Biochemist: Which surface of the target, the Co2+/Mg2+ efflux protein ApaG from a Marinimicrobia bacterium, does this antibody Fv cover?
Target sequence: MKNNVIITVKSKYLADKSLPQKSYFLFSYKVNILNKRADSVRLISRYWNIIDGDGNNEDIYGPGVVGQQPWIKKNERFEYTSYCPLKTPIGKMGGAFQMTKDEIEFFDVPILHFELAANQELN
Starting design: VH: EVQLQQSGPELVKPGASVKISCKASGYTSKIGFLNWVKQSHGKSLEWIGDISPGSGKASYNQKFKARATLTVDKSSSTAYMELRSLTSEDSAVYYCVKYGEYRKSGNYKDVWGTGTTVTVSS VL: DIVMTQSPASLAVSLGQRATISCRASKSVTFVGKNLLHWYQQKPGQPPKLLIYLGSNLQSGVPVRFSGSGSGTDFTLNIHPVEEEDVATYYCQHRLYLTYTFGSGTKLEIK

Here is the predicted structure of the unmutated complex.
Amino acid sequence: MKNNVIITVKSKYLADKSLPQKSYFLFSYKVNILNKRADSVRLISRYWNIIDGDGNNEDIYGPGVVGQQPWIKKNERFEYTSYCPLKTPIGKMGGAFQMTKDEIEFFDVPILHFELAANQELN
Amino acid sequence: EVQLQQSGPELVKPGASVKISCKASGYTSKIGFLNWVKQSHGKSLEWIGDISPGSGKASYNQKFKARATLTVDKSSSTAYMELRSLTSEDSAVYYCVKYGEYRKSGNYKDVWGTGTTVTVSS
Amino acid sequence: DIVMTQSPASLAVSLGQRATISCRASKSVTFVGKNLLHWYQQKPGQPPKLLIYLGSNLQSGVPVRFSGSGSGTDFTLNIHPVEEEDVATYYCQHRLYLTYTFGSGTKLEIK
């Protein structure tokens, strides 16, 4: 695992946009990617694993994030927000980004699972 | 359903440029990248590049990078592929394609355009 | 760049028999345990049609006599039993590593 690309994620329950009576719980998640490598890196693909409170699993593969495949310079951050609906008030997300420094060799950057919780403000 | 409607056939001279269009219509989704693929008569398929409709930024196969330009016009939901300095080897059918995203719970669907035949005559 | 090697280039099979088509990638096309390798069928005058996605998953509307297997660098498309309507050219494709590369194709005929 390359540890010179740091991924941090902050999630938030969006109560105003959720419909608990219809089993619809919406979360935002803000992803911050910090490049601590000596060279620029480009984000090429994403994988997300989403697990709801009932243990149901969803996998998502696709190019880029939010319609972008950004180059991230040395010591630069790239930040974006996206959204995750769940059928339960609690769940988790995690996955990986595929990245490259030269569009020839590619490497994976893991994203450890983080919680999505409707009633968790202090954790 | 999303449909990808491509411009009609092109007959061009060597050394010229061609610009073909791909318009998304129907039940439109803004997800994903729009890809361009070349198929010469009787030969395999070659990926030319893709473009993000949101950012307008393109990526190219190295083989085509010097001669191809991908653009989008968001207001008309139309993408364009321009290929310059044409030779007889560029005579082909060109497709625009939206590749599907994998979802465990859903179908994985490609949407292919109808193709645009480009003929480069000497 | 990944090279996709398809074999054979052409294949003649009797009706009702098995057709086996191989695809080898010069680099693993597995990402987080998923095979980003797809199979297409193309008939003359038509765009390619997706048959198998992610190595082994059958696209909606594709007959169950089509199946895909393999992982990493080596993949196989099987057609059993072969029917008249299966006369076409078959392509593998990966969708990993920025560039999307197709195999050179396998032309299937009925003998």

Structural biologist: Mostly strands, around Arg42 to Tyr47, Glu58 to Pro63 and Gln98, plus loop residues including Gly67 to Gln69 and Phe106. All structures and binding effects here are computed rather than measured. Numbering is sequential along each chain; antibody residues are labelled heavy or light, and the rest are the target's.

Biochemist: The first round puts threonine in place of heavy Ser52, glycine in place of heavy Arg103, arginine in place of light Lys27 and isoleucine in place of light Phe31. What happens?

Structural biologist: Predicted affinity is about unchanged, so the start remains the current lead. Light Ile31 touches less of the Tyr47 and Tyr61 patch, and the Glu58 salt bridge and Gly67 hydrogen bond disappear. New backbone hydrogen bonds, heavy Gly103 to Asp59 and light Tyr97 to Tyr61, may compensate.

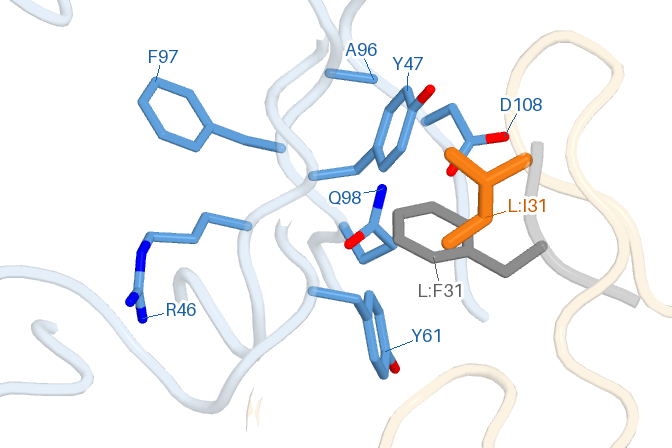
Isoleucine in place of light Phe31 near Tyr47, Tyr61 and Gln98, with the old side chain gray, the new orange and target residues blue. Dashes in these pictures mark polar contacts in a single prediction; some don't hold up in repeat predictions, and the text doesn't count them.

Biochemist: And proline in place of heavy Arg103, with leucine in place of light Phe31?

Structural biologist: Computed binding goes down. Proline cannot form the Glu58 salt bridge, and neighboring heavy Tyr102 and Ser105 lose their hydrogen bonds. Light Leu31 no longer reaches Tyr47.

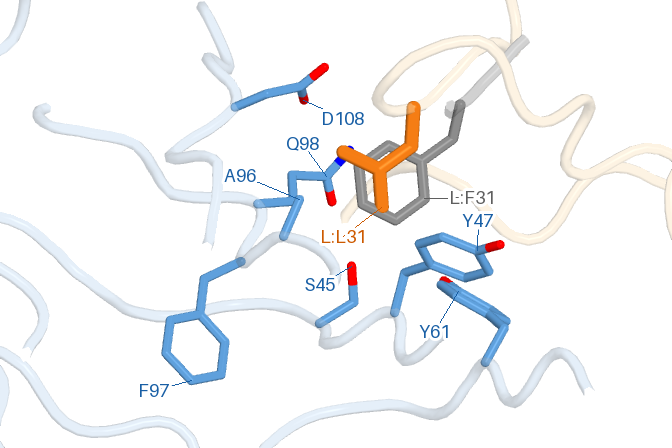
Leucine in place of light Phe31, with Tyr47, Tyr61 and Gln98.

Biochemist: What about threonine in place of heavy Lys104 and tryptophan in place of light Phe31?

Structural biologist: A predicted gain, making this the current lead. Where lysine only grazed the target, heavy Thr104 hydrogen-bonds to the Asp59 backbone through both its backbone and its hydroxyl. In CDR-L1, the larger ring of light Trp31 extends to Ser45 and Arg46 and hydrogen-bonds to Asp108. Either mutation could be responsible.

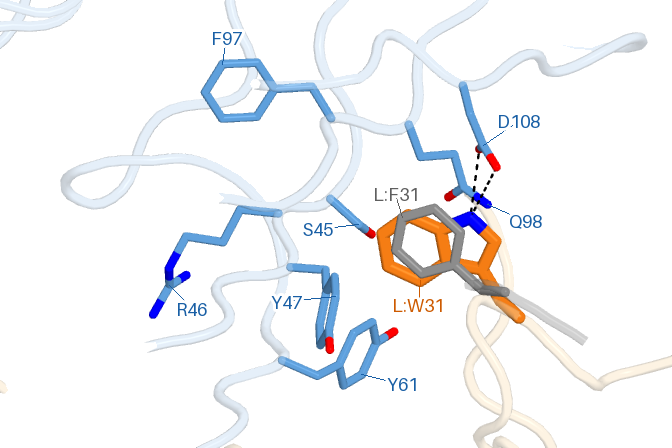
Tryptophan in place of light Phe31, with Ser45, Arg46, Tyr47 and Asp108.

Biochemist: Next, valine in place of heavy Gly100 and aspartate in place of light Asn35?

Structural biologist: Predicted affinity increases, and both are carried forward. Neither residue makes a firm contact, so the effect may be indirect: heavy Ile31 now meets Val66 and the Gly67 backbone, and heavy Tyr99 meets Pro63, although other contacts are lost.

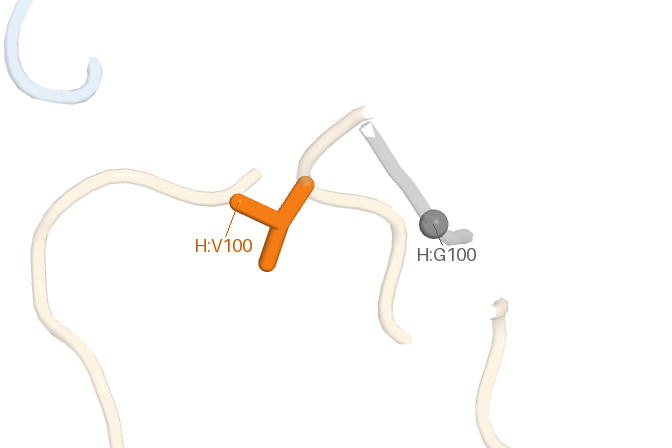
Valine in place of heavy Gly100, with the old binder overlaid on the new pose and no target residue close enough to draw.

Biochemist: How about tyrosine in place of heavy Arg103 and lysine in place of heavy Thr104?

Structural biologist: That scores below the current lead. Heavy Tyr103 rests against Tyr61 and heavy Lys104 reaches Asn57, probably a poor exchange for the Glu58 salt bridge and both hydrogen bonds to Asp59.

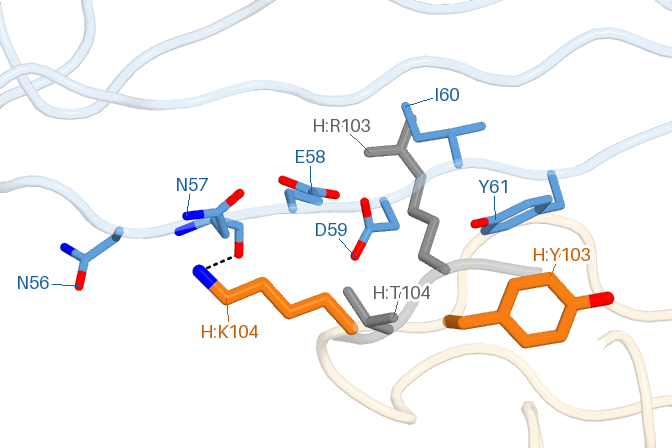
Tyrosine in place of heavy Arg103 and lysine in place of heavy Thr104, along Asn57 to Tyr61.

Biochemist: Take arginine in place of heavy Thr104 and, in the light chain, lysine in place of Trp31, valine in place of Tyr97 and asparagine in place of Leu98.

Structural biologist: A large predicted loss. The complex cannot be modelled reliably, so the new contacts are unknown. Plausibly, too much hydrophobic surface goes at once, since the old light residues covered Tyr47, Tyr61, Phe106 and Ile44.

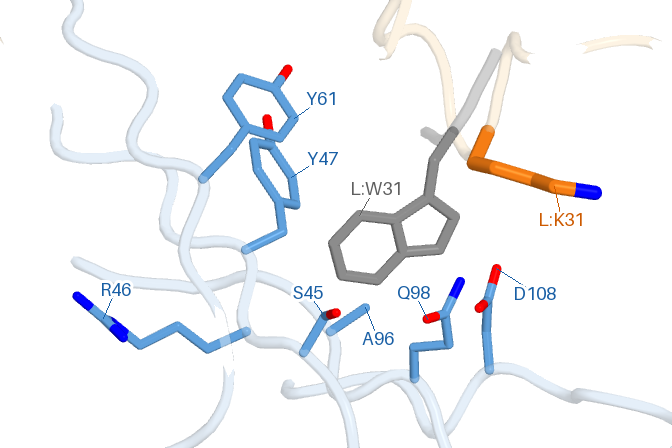
Lysine in place of light Trp31, overlaid on the earlier pose near Tyr47, Tyr61 and Asp108.

Biochemist: Suppose tyrosine in place of heavy Arg103 and lysine in place of heavy Thr104 return, with phenylalanine in place of light Trp31 and threonine in place of light Arg95?

Structural biologist: Computed binding goes down. The Glu58 salt bridge and the threonine hydroxyl's bond to Asp59 vanish again, and phenylalanine cannot hydrogen-bond to Asp108. Light Thr95 trades contact with Pro63 for a backbone hydrogen bond to Tyr61, apparently not enough.

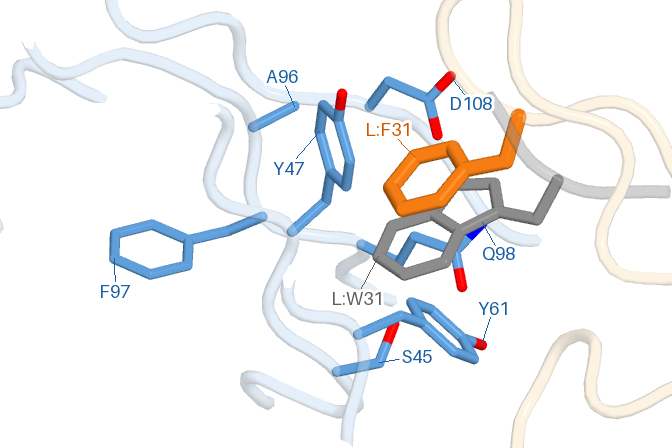
Phenylalanine in place of light Trp31, with Tyr47, Tyr61 and Asp108.

Biochemist: Now leucine in place of heavy Phe33, valine in place of heavy Thr104, arginine in place of light Lys34 and methionine in place of light Leu36?

Structural biologist: This scores above the current lead and replaces it. Light Arg34 adds a salt bridge to Asp59, light Met36 stays against Tyr61, and heavy Val104 keeps the backbone pairing with Asp59. Heavy Leu33 retains only Gln69 from the ring's contacts, so the salt bridge may be offsetting a cost.

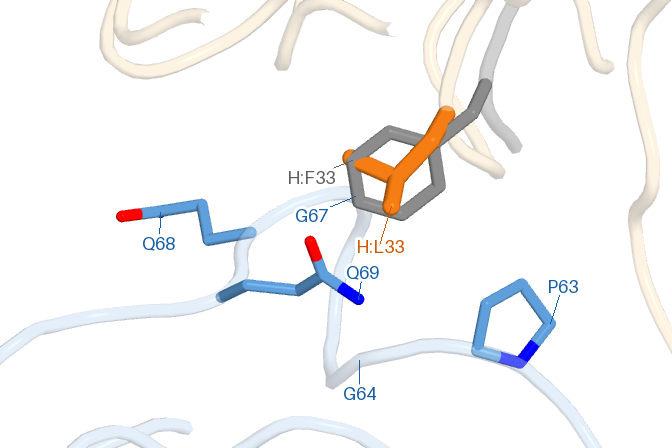
Leucine in place of heavy Phe33, beside Pro63, Gly67, Gln68 and Gln69.

Biochemist: What follows from arginine in place of heavy Ser52, glutamate in place of heavy Arg103, tyrosine in place of light Val32 and phenylalanine in place of light Tyr97?

Structural biologist: Predicted affinity decreases sharply. The antibody shifts, and heavy Glu103 leaves Glu58 for a salt bridge with Arg46, perhaps repelled by the acidic strand. CDR-H3 loses its backbone pairing with Asp59 and Tyr61, and heavy Arg52 loses the serine's bond to Gly67.

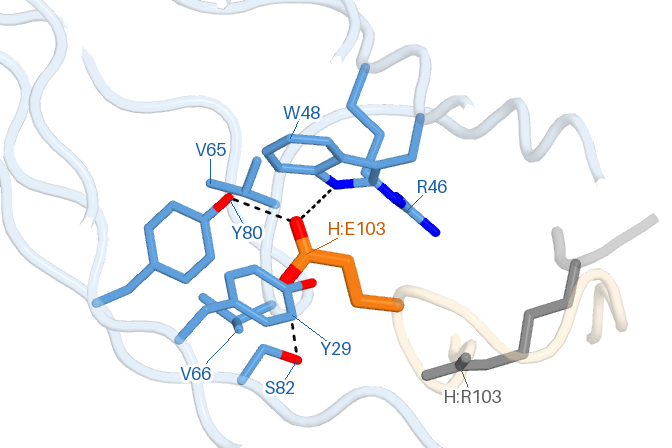
Glutamate in place of heavy Arg103 near Tyr29, Arg46 and Tyr80, with the old binder overlaid on the new pose.

Biochemist: And phenylalanine in place of light Leu54, with leucine in place of light Tyr97?

Structural biologist: Computed binding goes down a long way. Light Phe54 still touches Tyr61, while light Leu97 keeps Phe106 but loses Gln98. Such modest contact changes do not explain the size of the drop.

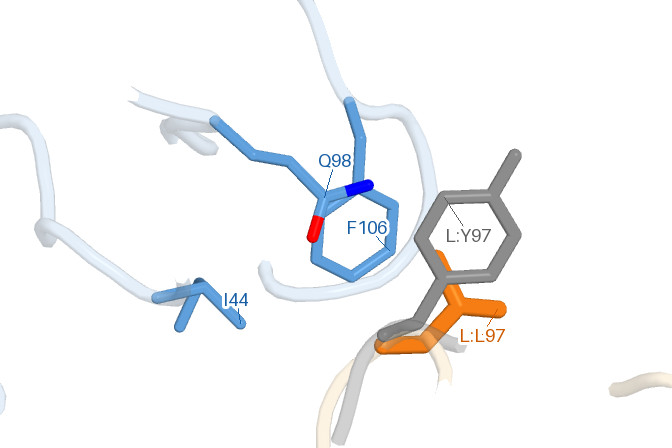
Leucine in place of light Tyr97, with Ile44, Gln98 and Phe106.

Biochemist: In the heavy chain, what about phenylalanine in place of Leu33, asparagine in place of Ser59, glycine in place of Val100 and threonine in place of Val104?

Structural biologist: A predicted gain, and the new current lead. Heavy Phe33 again spans Pro63 and Gly67 to Gln69, heavy Thr104 restores its hydroxyl bond to Asp59, and the longer heavy Asn59 hydrogen-bonds to Gln69 as well as Arg42. Heavy Gly100 makes no lasting contact, and heavy Arg103 regains its Glu58 salt bridge. The credit cannot be divided.

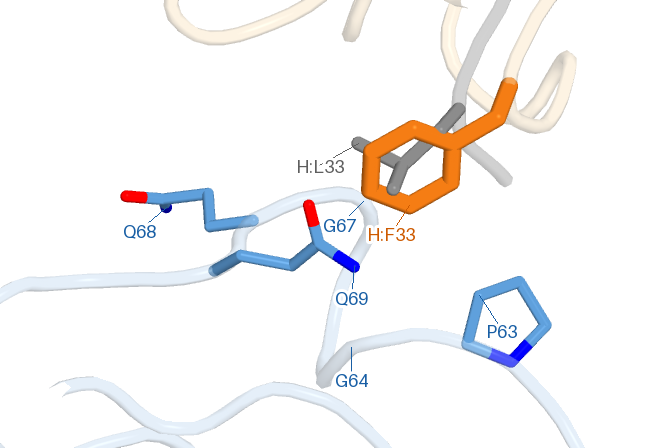
Phenylalanine in place of heavy Leu33, beside Pro63, Gly67, Gln68 and Gln69.

Biochemist: Then aspartate in place of heavy Phe33 and phenylalanine in place of light Leu98?

Structural biologist: It scores far below the current lead. Small, charged heavy Asp33 only brushes the loop the ring covered. Light Phe98 abandons Ile44, Glu103 and Phe106 for Ser45, Gly62 and Pro63, suggesting it fits the leucine's site poorly.

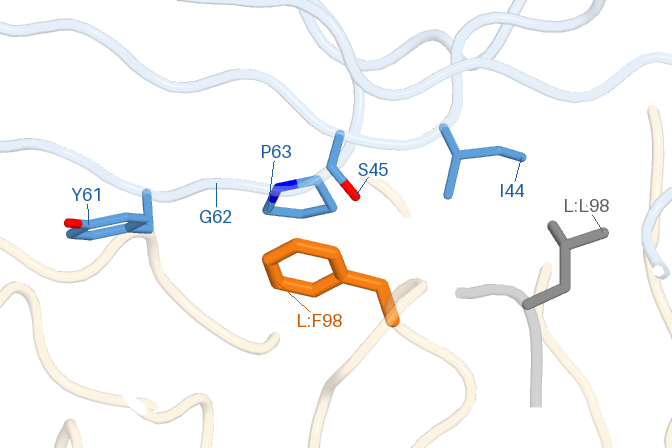
Phenylalanine in place of light Leu98 near Ile44, Ser45 and Pro63, with the old binder overlaid on the new pose.

Biochemist: How do serine in place of heavy Asn59, isoleucine in place of heavy Arg103, glutamate in place of light Trp31 and asparagine in place of light Arg34 fare?

Structural biologist: Predicted affinity decreases greatly, and no trustworthy binding position emerges. Both arginines that paired with Glu58 and Asp59 are gone, and an acid replaces the ring next to Asp108. Poor charge matching is a reasonable guess.

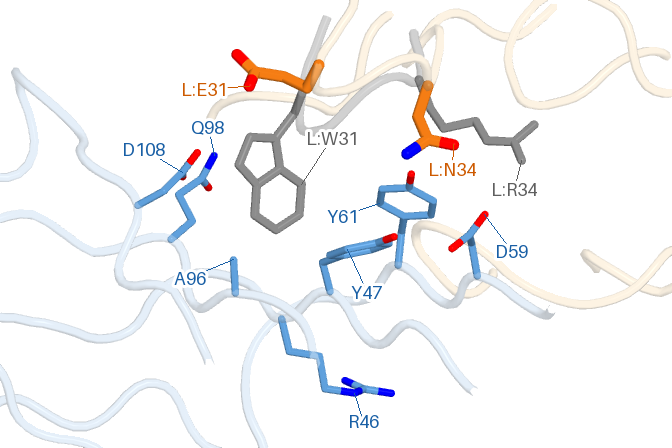
Glutamate in place of light Trp31 and asparagine in place of light Arg34, overlaid on the earlier pose near Asp59, Tyr61 and Asp108.

Biochemist: And tyrosine in place of heavy Phe33, serine in place of heavy Asn59, lysine in place of heavy Thr104 and glycine in place of light Leu98?

Structural biologist: The predicted loss is large. Heavy Tyr33 adds hydrogen bonds to the Gln68 and Gln69 backbone, but heavy Ser59 misses Gln69 and heavy Lys104 keeps only one bond to Asp59. Light Gly98 has no side chain to cover Ile44, Glu103 and Phe106, which may matter most.

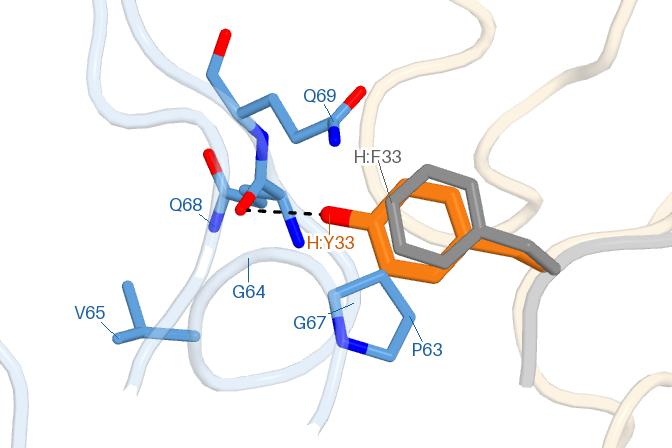
Tyrosine in place of heavy Phe33, beside Pro63, Gly67, Gln68 and Gln69.

Biochemist: Which design comes out best overall?

Structural biologist: The one from round eleven, whose predicted affinity is far above the start's, with a confidently modelled interface. It differs by heavy Asn59 and Thr104 and light Trp31, Arg34, Asp35 and Met36.
Final design: VH: EVQLQQSGPELVKPGASVKISCKASGYTSKIGFLNWVKQSHGKSLEWIGDISPGSGKANYNQKFKARATLTVDKSSSTAYMELRSLTSEDSAVYYCVKYGEYRTSGNYKDVWGTGTTVTVSS VL: DIVMTQSPASLAVSLGQRATISCRASKSVTWVGRDMLHWYQQKPGQPPKLLIYLGSNLQSGVPVRFSGSGSGTDFTLNIHPVEEEDVATYYCQHRLYLTYTFGSGTKLEIK

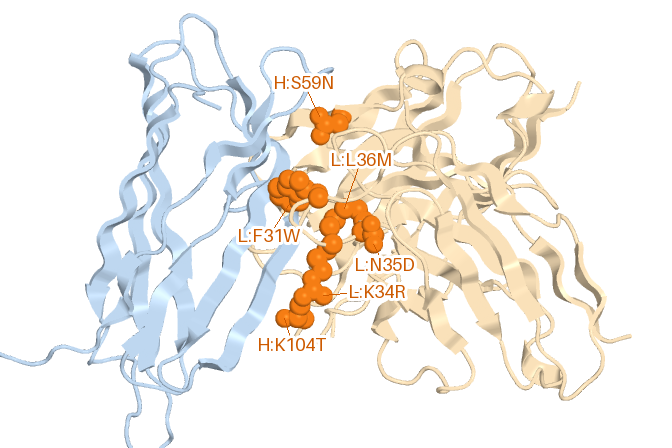
The whole final complex, target pale blue and binder pale orange, with side chains that differ from the start as orange spheres.

Biochemist: So what does this target want from a binder?

Structural biologist: Because mutations came in groups, individual preferences are inferences. The predictions favor tryptophan at light 31, covering Tyr47 and Tyr61 while hydrogen-bonding to Asp108. They favor arginines at heavy 103 and light 34 facing Glu58 and Asp59, with heavy Tyr102 and Thr104 pairing along that strand's backbone and heavy Glu101 meeting Arg46. Heavy Phe33 covers Pro63 and the following loop, heavy Ser52 and Asn59 supply nearby hydrogen bonds, and light Tyr97 and Leu98 cover Gln98, Phe106 and Ile44.

The predictions argue against charges at light 31, acids at heavy 33 or 103, long basic side chains at heavy 104, and replacing light Tyr97 or Leu98.